Side-chain replacements in a minibinder against an SCP2 domain

A tyrosine on a helix was the most distinctive residue of the site examined on the SCP2 domain-containing protein from Anaerostipes. Its side chain offered both an aromatic face for packing and a hydroxyl for hydrogen bonding.

Target sequence: MTEKEQKFIDRIRLAVQLANEDEEGKKLADRLLDGKIIVRITDGITMNILIKDHQLQFVDSSDHPRAVYEYGNIDSALKLLDKKLSTYSATVHKQLKLMGLSTLNDAFDKILNLAYEHANGLR

Starting minibinder, 88 residues: SKKEEIIEFVRIKMYNVLAFFLPEKEAEGYTAFMVDLFKKFVAGEKTLEEVKKEVEEKVKNASDEVKVIFLDALNLMDENREELNSLN

Predicted complex (target, then binder):
């Protein structure tokens, strides 16, 4: 596992931790519908997140997702996570693919924004 | 142009979210429908209320997932109405 891949995993873990434990993160999580989000890098890392009663947990199964948040590659993923690449540009250039329920993807994106703020000392 | 970029973003996003639930041909049809309405909305040819009525008729017999996808699209158009109208 590369240093970049570990940074990606650590950021997604931070997002889930904040959604479960942080006062602002919990408010964002209150908007999440029950279901499974797959967060993945194409042909790479897959992280499955089950949402139940506004709580998030990592699970092993990728079966029956309601949404998929897919990055084209590790470099684009890190740029997106660190706000060095816009979601708008990444979507048009196929460096990011958001599939399934858009409300779930959009709500999860706000949790990723909170994780960015915490990781960079802005919170 | 900014108008063309936004239309292309709408096309890609709508197709990706719909194709998750629908066969490719159906997802393409719904996407073309929404892109056409969106173009008319940003051109000032249709009001948001007119767009909502056409969407409701188009999806009245669709699955709950498809209905939610279109409801979200309509809500985003409403939330960004001022910016989108300035493209006209």
């Amino acid at each position: 596992m590369t240093e970049k891949e570990q940074k990606f995993i650590d950021r997604i873990r931070l997002a889930v931790q904040l959604a479960n434990e942080d006062e602002e993160g919990k408010k964002l999580a209150d908007r999440l519908l029950d279901g499974k989000i797959i967060v993945r890098i194409t042909d790479g890392i897959t992280m499955n997140i089950l949402i139940k009663d506004h709580q998030l947990q990592f699970v092993d199964s990728s079966d029956h997702p309601r949404a998929v948040y897919e990055y084209g590659n590790i470099d684009s993923a890190l740029k997106l996570l660190d706000k060095k690449l816009s979601t708008y540009s990444a979507t048009v250039h196929k460096q990011l693919k958001l599939m399934g329920l858009s409300t779930l993807n959009d709500a999860f994106d706000k949790i990723l924004n909170l994780a960015y703020e915490h990781a960079n000392g802005l919170r | 142009s900014k108008k063309e970029e936004i239309i292309e973003f709408v096309r890609i996003k709508m197709y990706n979210v719909l194709a998750f639930f629908l066969p490719e041909k159906e997802a393409e049809g719904y996407t073309a429908f929404m892109v056409d309405l969106f173009k008319k909305f940003v051109a000032g040819e249709k009001t948001l209320e007119e767009v909502k009525k056409e969407v409701e008729e188009k999806v009245k017999n669709a699955s709950d997932e498809v209905k939610v996808i279109f409801l979200d699209a309509l809500n985003l158009m409403d939330e960004n109405r001022e910016e989108l109208n300035s493209l006209n």

Binding was never measured; every structure and effect described here was computed. Each mutant was compared with the baseline, the best design up to that point. Residues belong to the binder unless marked as the target's.

The first mutant, F20P+D72G+L76P, altered helices 1 and 4 of the starting design, whose contacts were unknown because it could not be placed reliably on the target. In the prediction, it looked like a step backward. Its placement was also uncertain, so contacts offered no explanation, although proline and glycine generally destabilize helices.

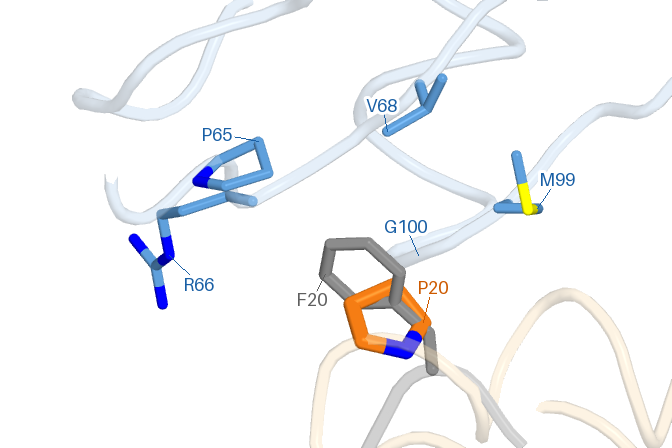
F20P near target P65, R66 and M99, with the old side chain gray, the new one orange and target residues blue. The close-ups each come from a single predicted structure, whose polar contacts are dashed; the discussion ignores those that don't recur across predictions.

E5L replaced a helix 1 glutamate, whose partners were likewise unknown. Modelled binding moved sharply upward, and the mutant became the baseline. L5 rested against target Y88 and V92, suggesting that a nonpolar side chain suited this patch better than a carboxylate.

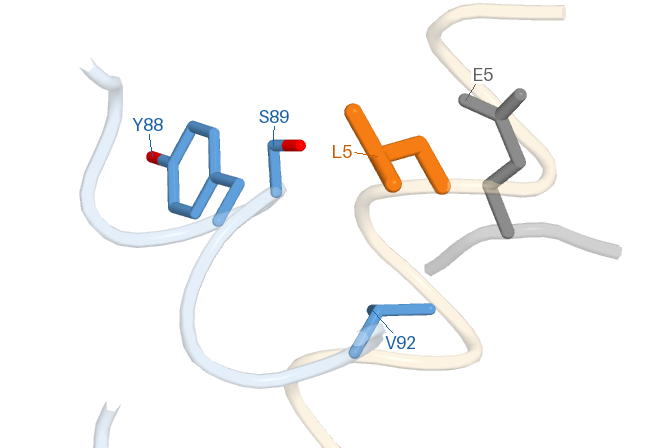
E5L beside target Y88, S89 and V92.

In L5E+I6T+V17M, the original L5 had touched target Y88 and V92, I6 target Y88, and V17 target M99 and S102. The predicted complex was weaker. E5 and T6 hydrogen-bonded to target Y88 and M17 met target G100 and S102, but positions 5 and 8 lost target V92. The polar bonds perhaps failed to repay the lost nonpolar packing.

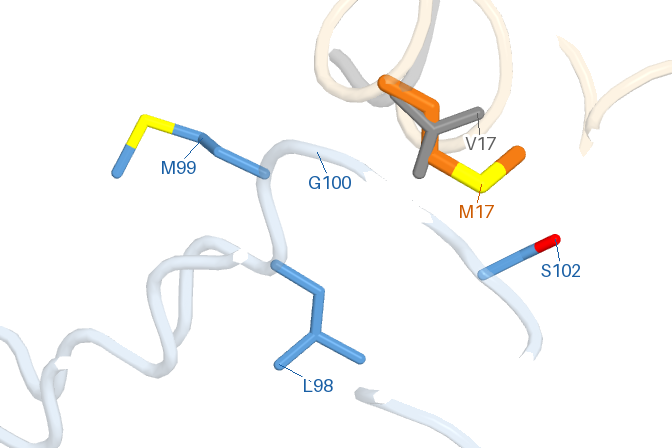
V17M beside target M99, G100 and S102.

L5Y put an aromatic ring in place of the leucine lying against target Y88 and V92. The computed change in binding was a large decrease. Y5 kept both partners and hydrogen-bonded to target S89, but I6 lost target Y88. The larger ring may have crowded out its neighbour.

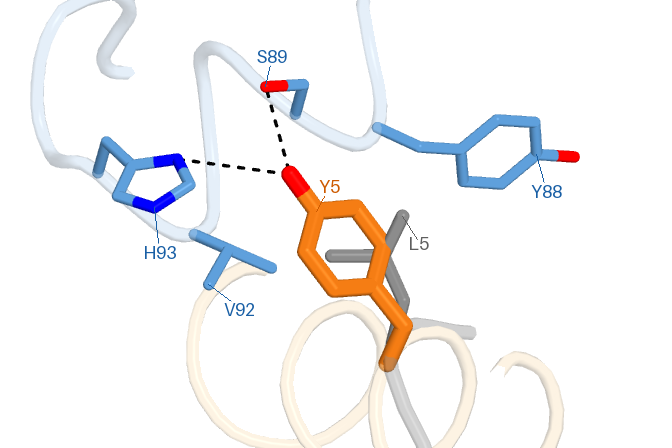
L5Y beside target Y88, S89 and V92.

F9Y+K13R+V17G changed a ring lying on target T87, Y88 and T91, a lysine paired with target D106, and the valine against target M99 and S102. This mutant was predicted to bind far better and became the baseline. Y9 kept the ring's partners, while R13 preserved the salt bridge and added target L98. G17 made little contact, but N16 gained target M99 and a backbone hydrogen bond to target G100, and I69 reached target L101. Removing the valine may have let the backbones approach, although the replacements were not tested separately.

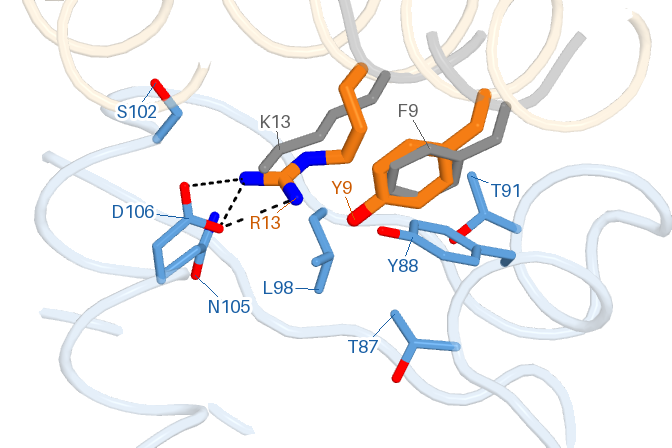
F9Y and K13R near target Y88, T91, L98 and D106.

Y9I+I69V altered the tyrosine on target T87, Y88 and T91 and the helix 4 isoleucine on target L101. As modelled, it looked like a long step backward. I9 exchanged target T87 for target V92, and V69 had no lasting partner. R13 lost target L98, and hydrogen bonds from N16 and D72 disappeared, suggesting that the smaller side chains had unsettled both helices.

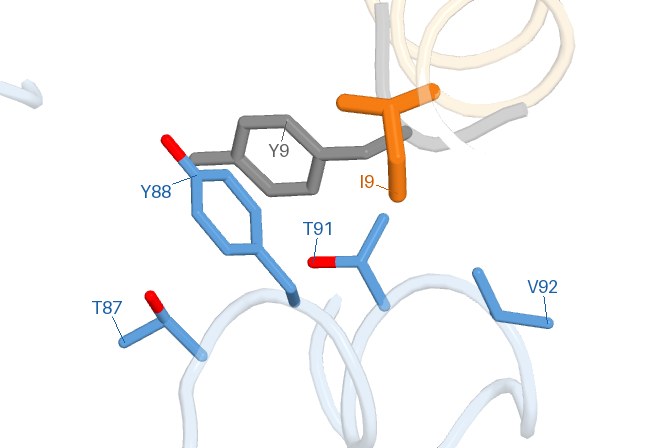
Y9I beside target T87, Y88, T91 and V92.

In V68Q+D72A, the binder's V68 had only grazed target L101 and T103. D72 had lain against target S102 and T103, hydrogen-bonding to the serine, close to the negative charge of target D106. Predicted binding moved upward, and both replacements entered the baseline. Q68 packed against target L101 and T103 and hydrogen-bonded to the threonine, while A72 kept the aspartate's packing. E65 paired with target R66, and L76 and N80 engaged target Y88, though I69 lost target L101. Longer reach and relief of charge repulsion may both have helped.

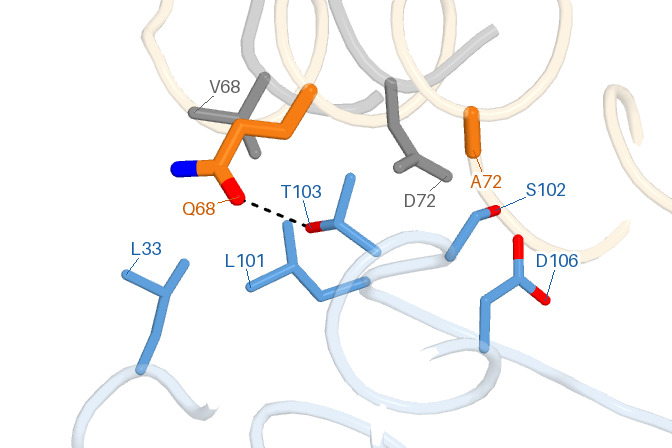
V68Q and D72A near target L101, S102, T103 and D106.

N80Q lengthened an amide side chain that hydrogen-bonded to target Y88. The modelled complex was about as tight as before, and the baseline stood. Q80 merely brushed that tyrosine, L76 lost it, and Y9 lost target T87, so these contacts apparently mattered little here.

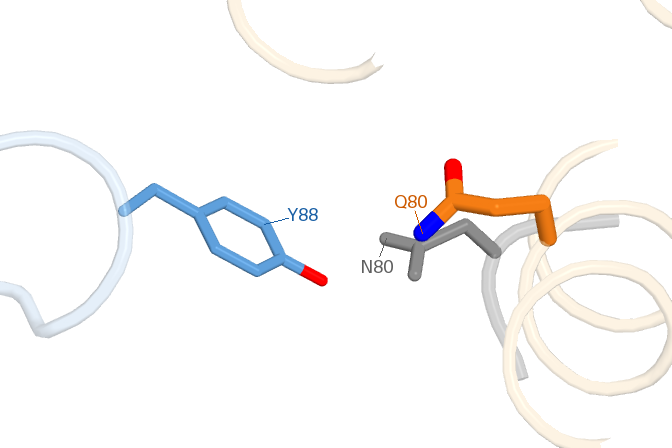
N80Q beside target Y88.

In F20L+Q68R+A72D, F20 had covered target P65, R66, V68, M99 and G100, while Q68 and A72 had spanned target L101 to T103. The computed effect on binding was a decrease. L20 kept the ring's partners and D72 hydrogen-bonded to target T103, but R68 sat near the similarly charged target R66. Despite gains at G17 and F21, L5 and I6 left their patch on the target, perhaps because repulsion had shifted the binder.

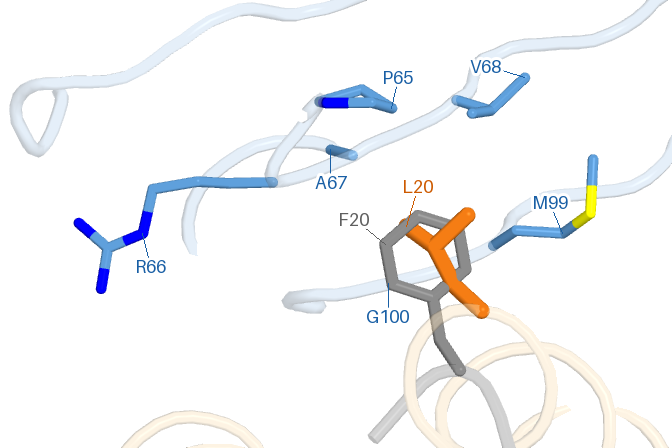
F20L among target P65, R66, V68, M99 and G100.

L5A+L71F+L76I replaced three leucines: L5 on target Y88 and V92, L71 at the edge of target T103, and L76 on target Y88. The mutant was predicted to bind worse than the baseline. None of the new residues held a steady contact, and I6, Q68 and A72 each lost packing. Alanine was probably too short, though the other replacements may have contributed.

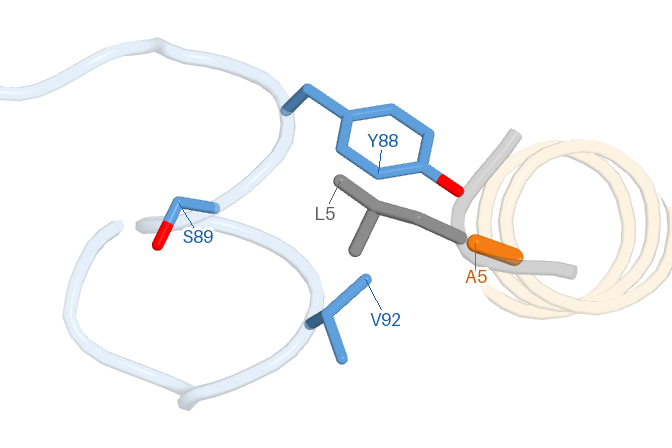
L5A near target Y88, S89 and V92.

G17S added a small side chain where glycine had skimmed target L98, G100 and S102. Modelled binding moved neither clearly up nor down, and glycine stayed. S17 hydrogen-bonded to target S102 and the backbone of target G100, while N16 lost target M99 and G100 and E65 lost its salt bridge. Gains and losses seemed to cancel.

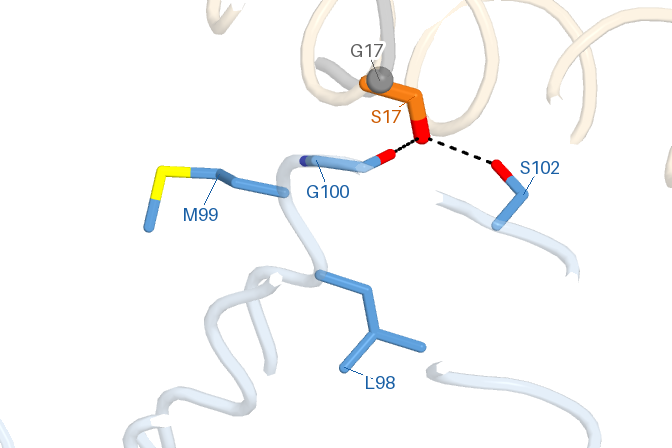
G17S beside target L98, G100 and S102.

A72T enlarged the alanine resting on target S102 and T103. The predicted complex was essentially no different in strength, so alanine remained. T72 hydrogen-bonded to target S102, possibly offsetting its lost packing against target T103 and that of L76 against target Y88.

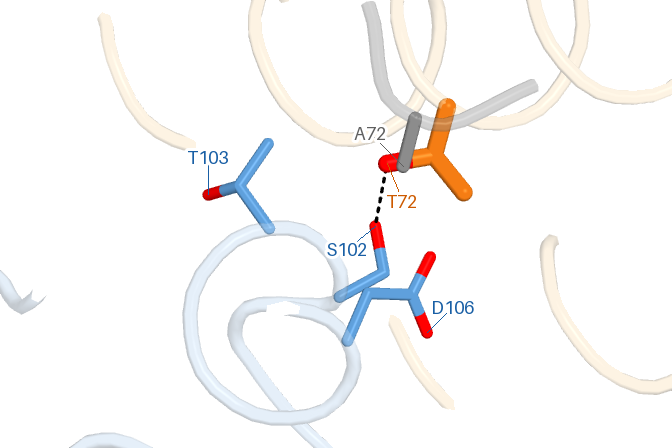
A72T beside target S102, T103 and D106.

Y9N+F21Q exchanged two rings for amides, the first on target T87, Y88 and T91, the second on target G100 and L101. Computed binding showed a large decrease. N9 still met target Y88 and T91 and bonded to the former's backbone, but Q21 found no steady partner, and N16, F20 and L76 lost contacts. The amides probably could not replace broad aromatic surfaces.

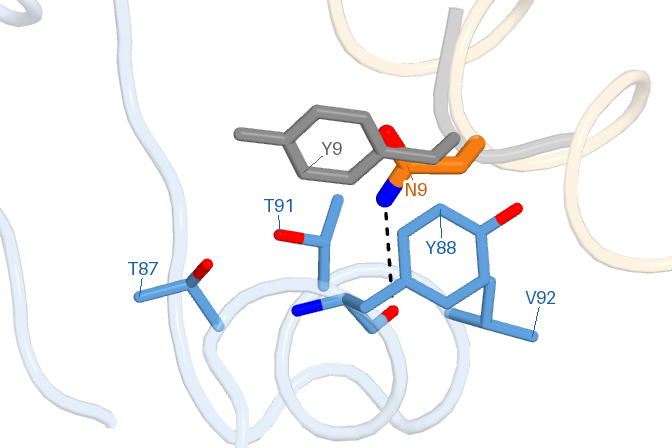
Y9N beside target T87, Y88 and T91.

In R13W+Q68L, the arginine had touched target L98 and paired with target D106, and the glutamine had engaged target L101 and T103. According to the prediction, this mutant bound far worse. W13 lay against target S102 and L68 against target L101. Neither could reproduce its predecessor's salt bridge or hydrogen bond, a plausible cause, and contacts from E65, L76 and N80 also vanished.

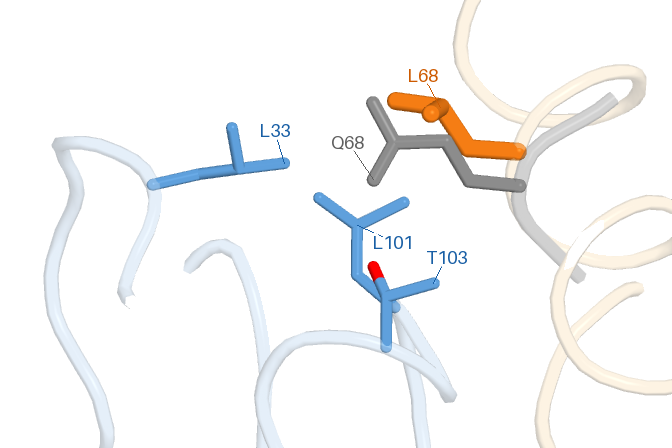
Q68L beside target L33, L101 and T103.

G17S+E28K revisited the glycine near target L98, G100 and S102 and reversed a helix 2 charge that had no regular target partner. It looked like a wash in the model and was not carried forward. S17 made the same trade as before, and K28 stayed unengaged, suggesting that this charge mattered little.

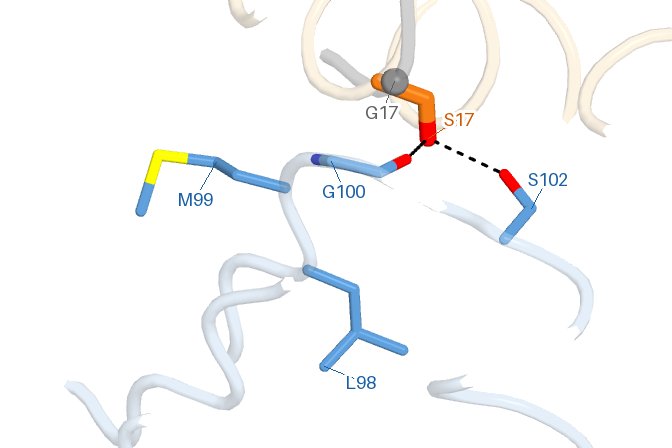
G17S near target M99, G100 and S102.

Q68E+A72N+L76V ran along helix 4, where Q68 had met target L101 and T103, A72 target S102 and T103, and L76 target Y88. Predicted binding moved downward. E68 kept the hydrogen bond to target T103, N72 bonded to target D106, and R13 to the backbone of target S102, yet V76 scarcely reached target Y88. Reduced packing and the cost of stripping water from polar groups may have outweighed the new bonds.

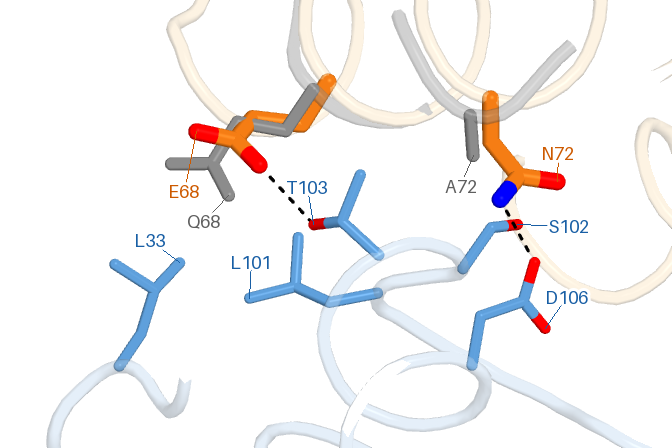
Q68E and A72N near target L101, S102, T103 and D106.

In E28K+D64E+L76F, E28 had lacked a target partner, D64 had grazed target R66, and L76 had leaned on target Y88. The modelled complex was tighter, and the mutant became the baseline. F76 packed against target Y88, L71 reached target T103, and E79 paired with target K110, while the E65 salt bridge and N80 hydrogen bond were lost. Since K28 and E64 made no lasting contact, the new ring was the likeliest contributor, though it was never tested alone.

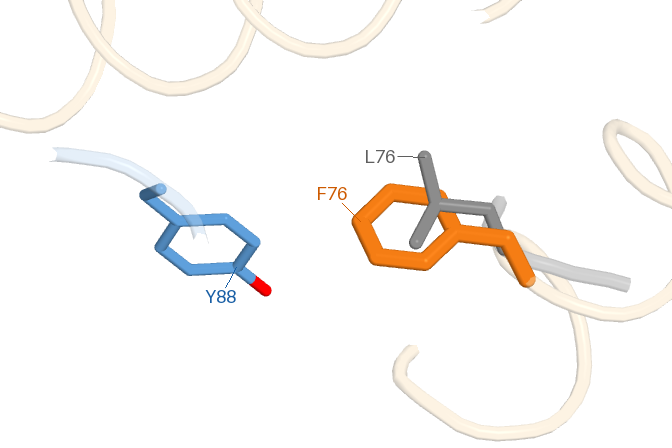
L76F beside target Y88.

This mutant was the best overall, with a confidently modelled interface and far better predicted binding than the start. It carried E5L+F9Y+K13R+V17G+E28K+D64E+V68Q+D72A+L76F.

Final sequence: SKKELIIEYVRIRMYNGLAFFLPEKEAKGYTAFMVDLFKKFVAGEKTLEEVKKEVEEKVKNASEEVKQIFLAALNFMDENREELNSLN

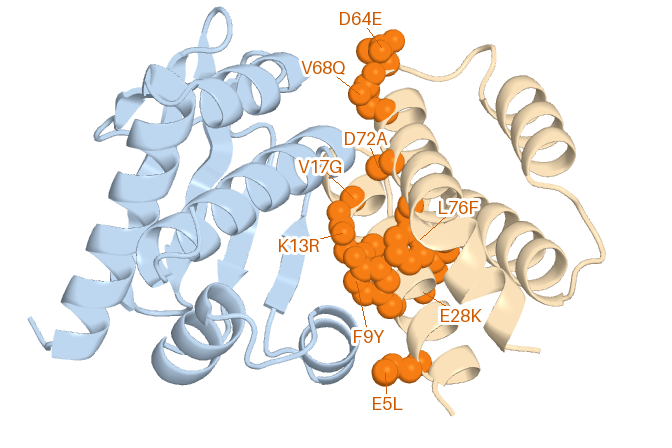
The final complex, with the target pale blue, the binder pale orange and side chains differing from the start as orange spheres.

The predictions favored a binder that surrounded target Y88 with nonpolar surface from two helices: leucine at 5, isoleucine at 6, and aromatic rings at 9 and 76. Further along helix 1, they favored arginine at 13 opposite target D106, glycine or serine at 17 beside the N16 backbone contact, and phenylalanines at 20 and 21 over the loop around target G100. On helix 4, they favored a neutral amide at 68 for target T103 and a small uncharged residue, alanine or threonine, at 72. Several of these preferences rested on combined replacements.

The predictions disfavored glutamate or tyrosine at 5, along with combinations that shortened that residue, removed the aromatic rings or the positive charge at 13, put charge at 68 or 72, or placed proline in the helices. Added hydrogen bonds generally brought no predicted benefit when they came at the expense of existing packing.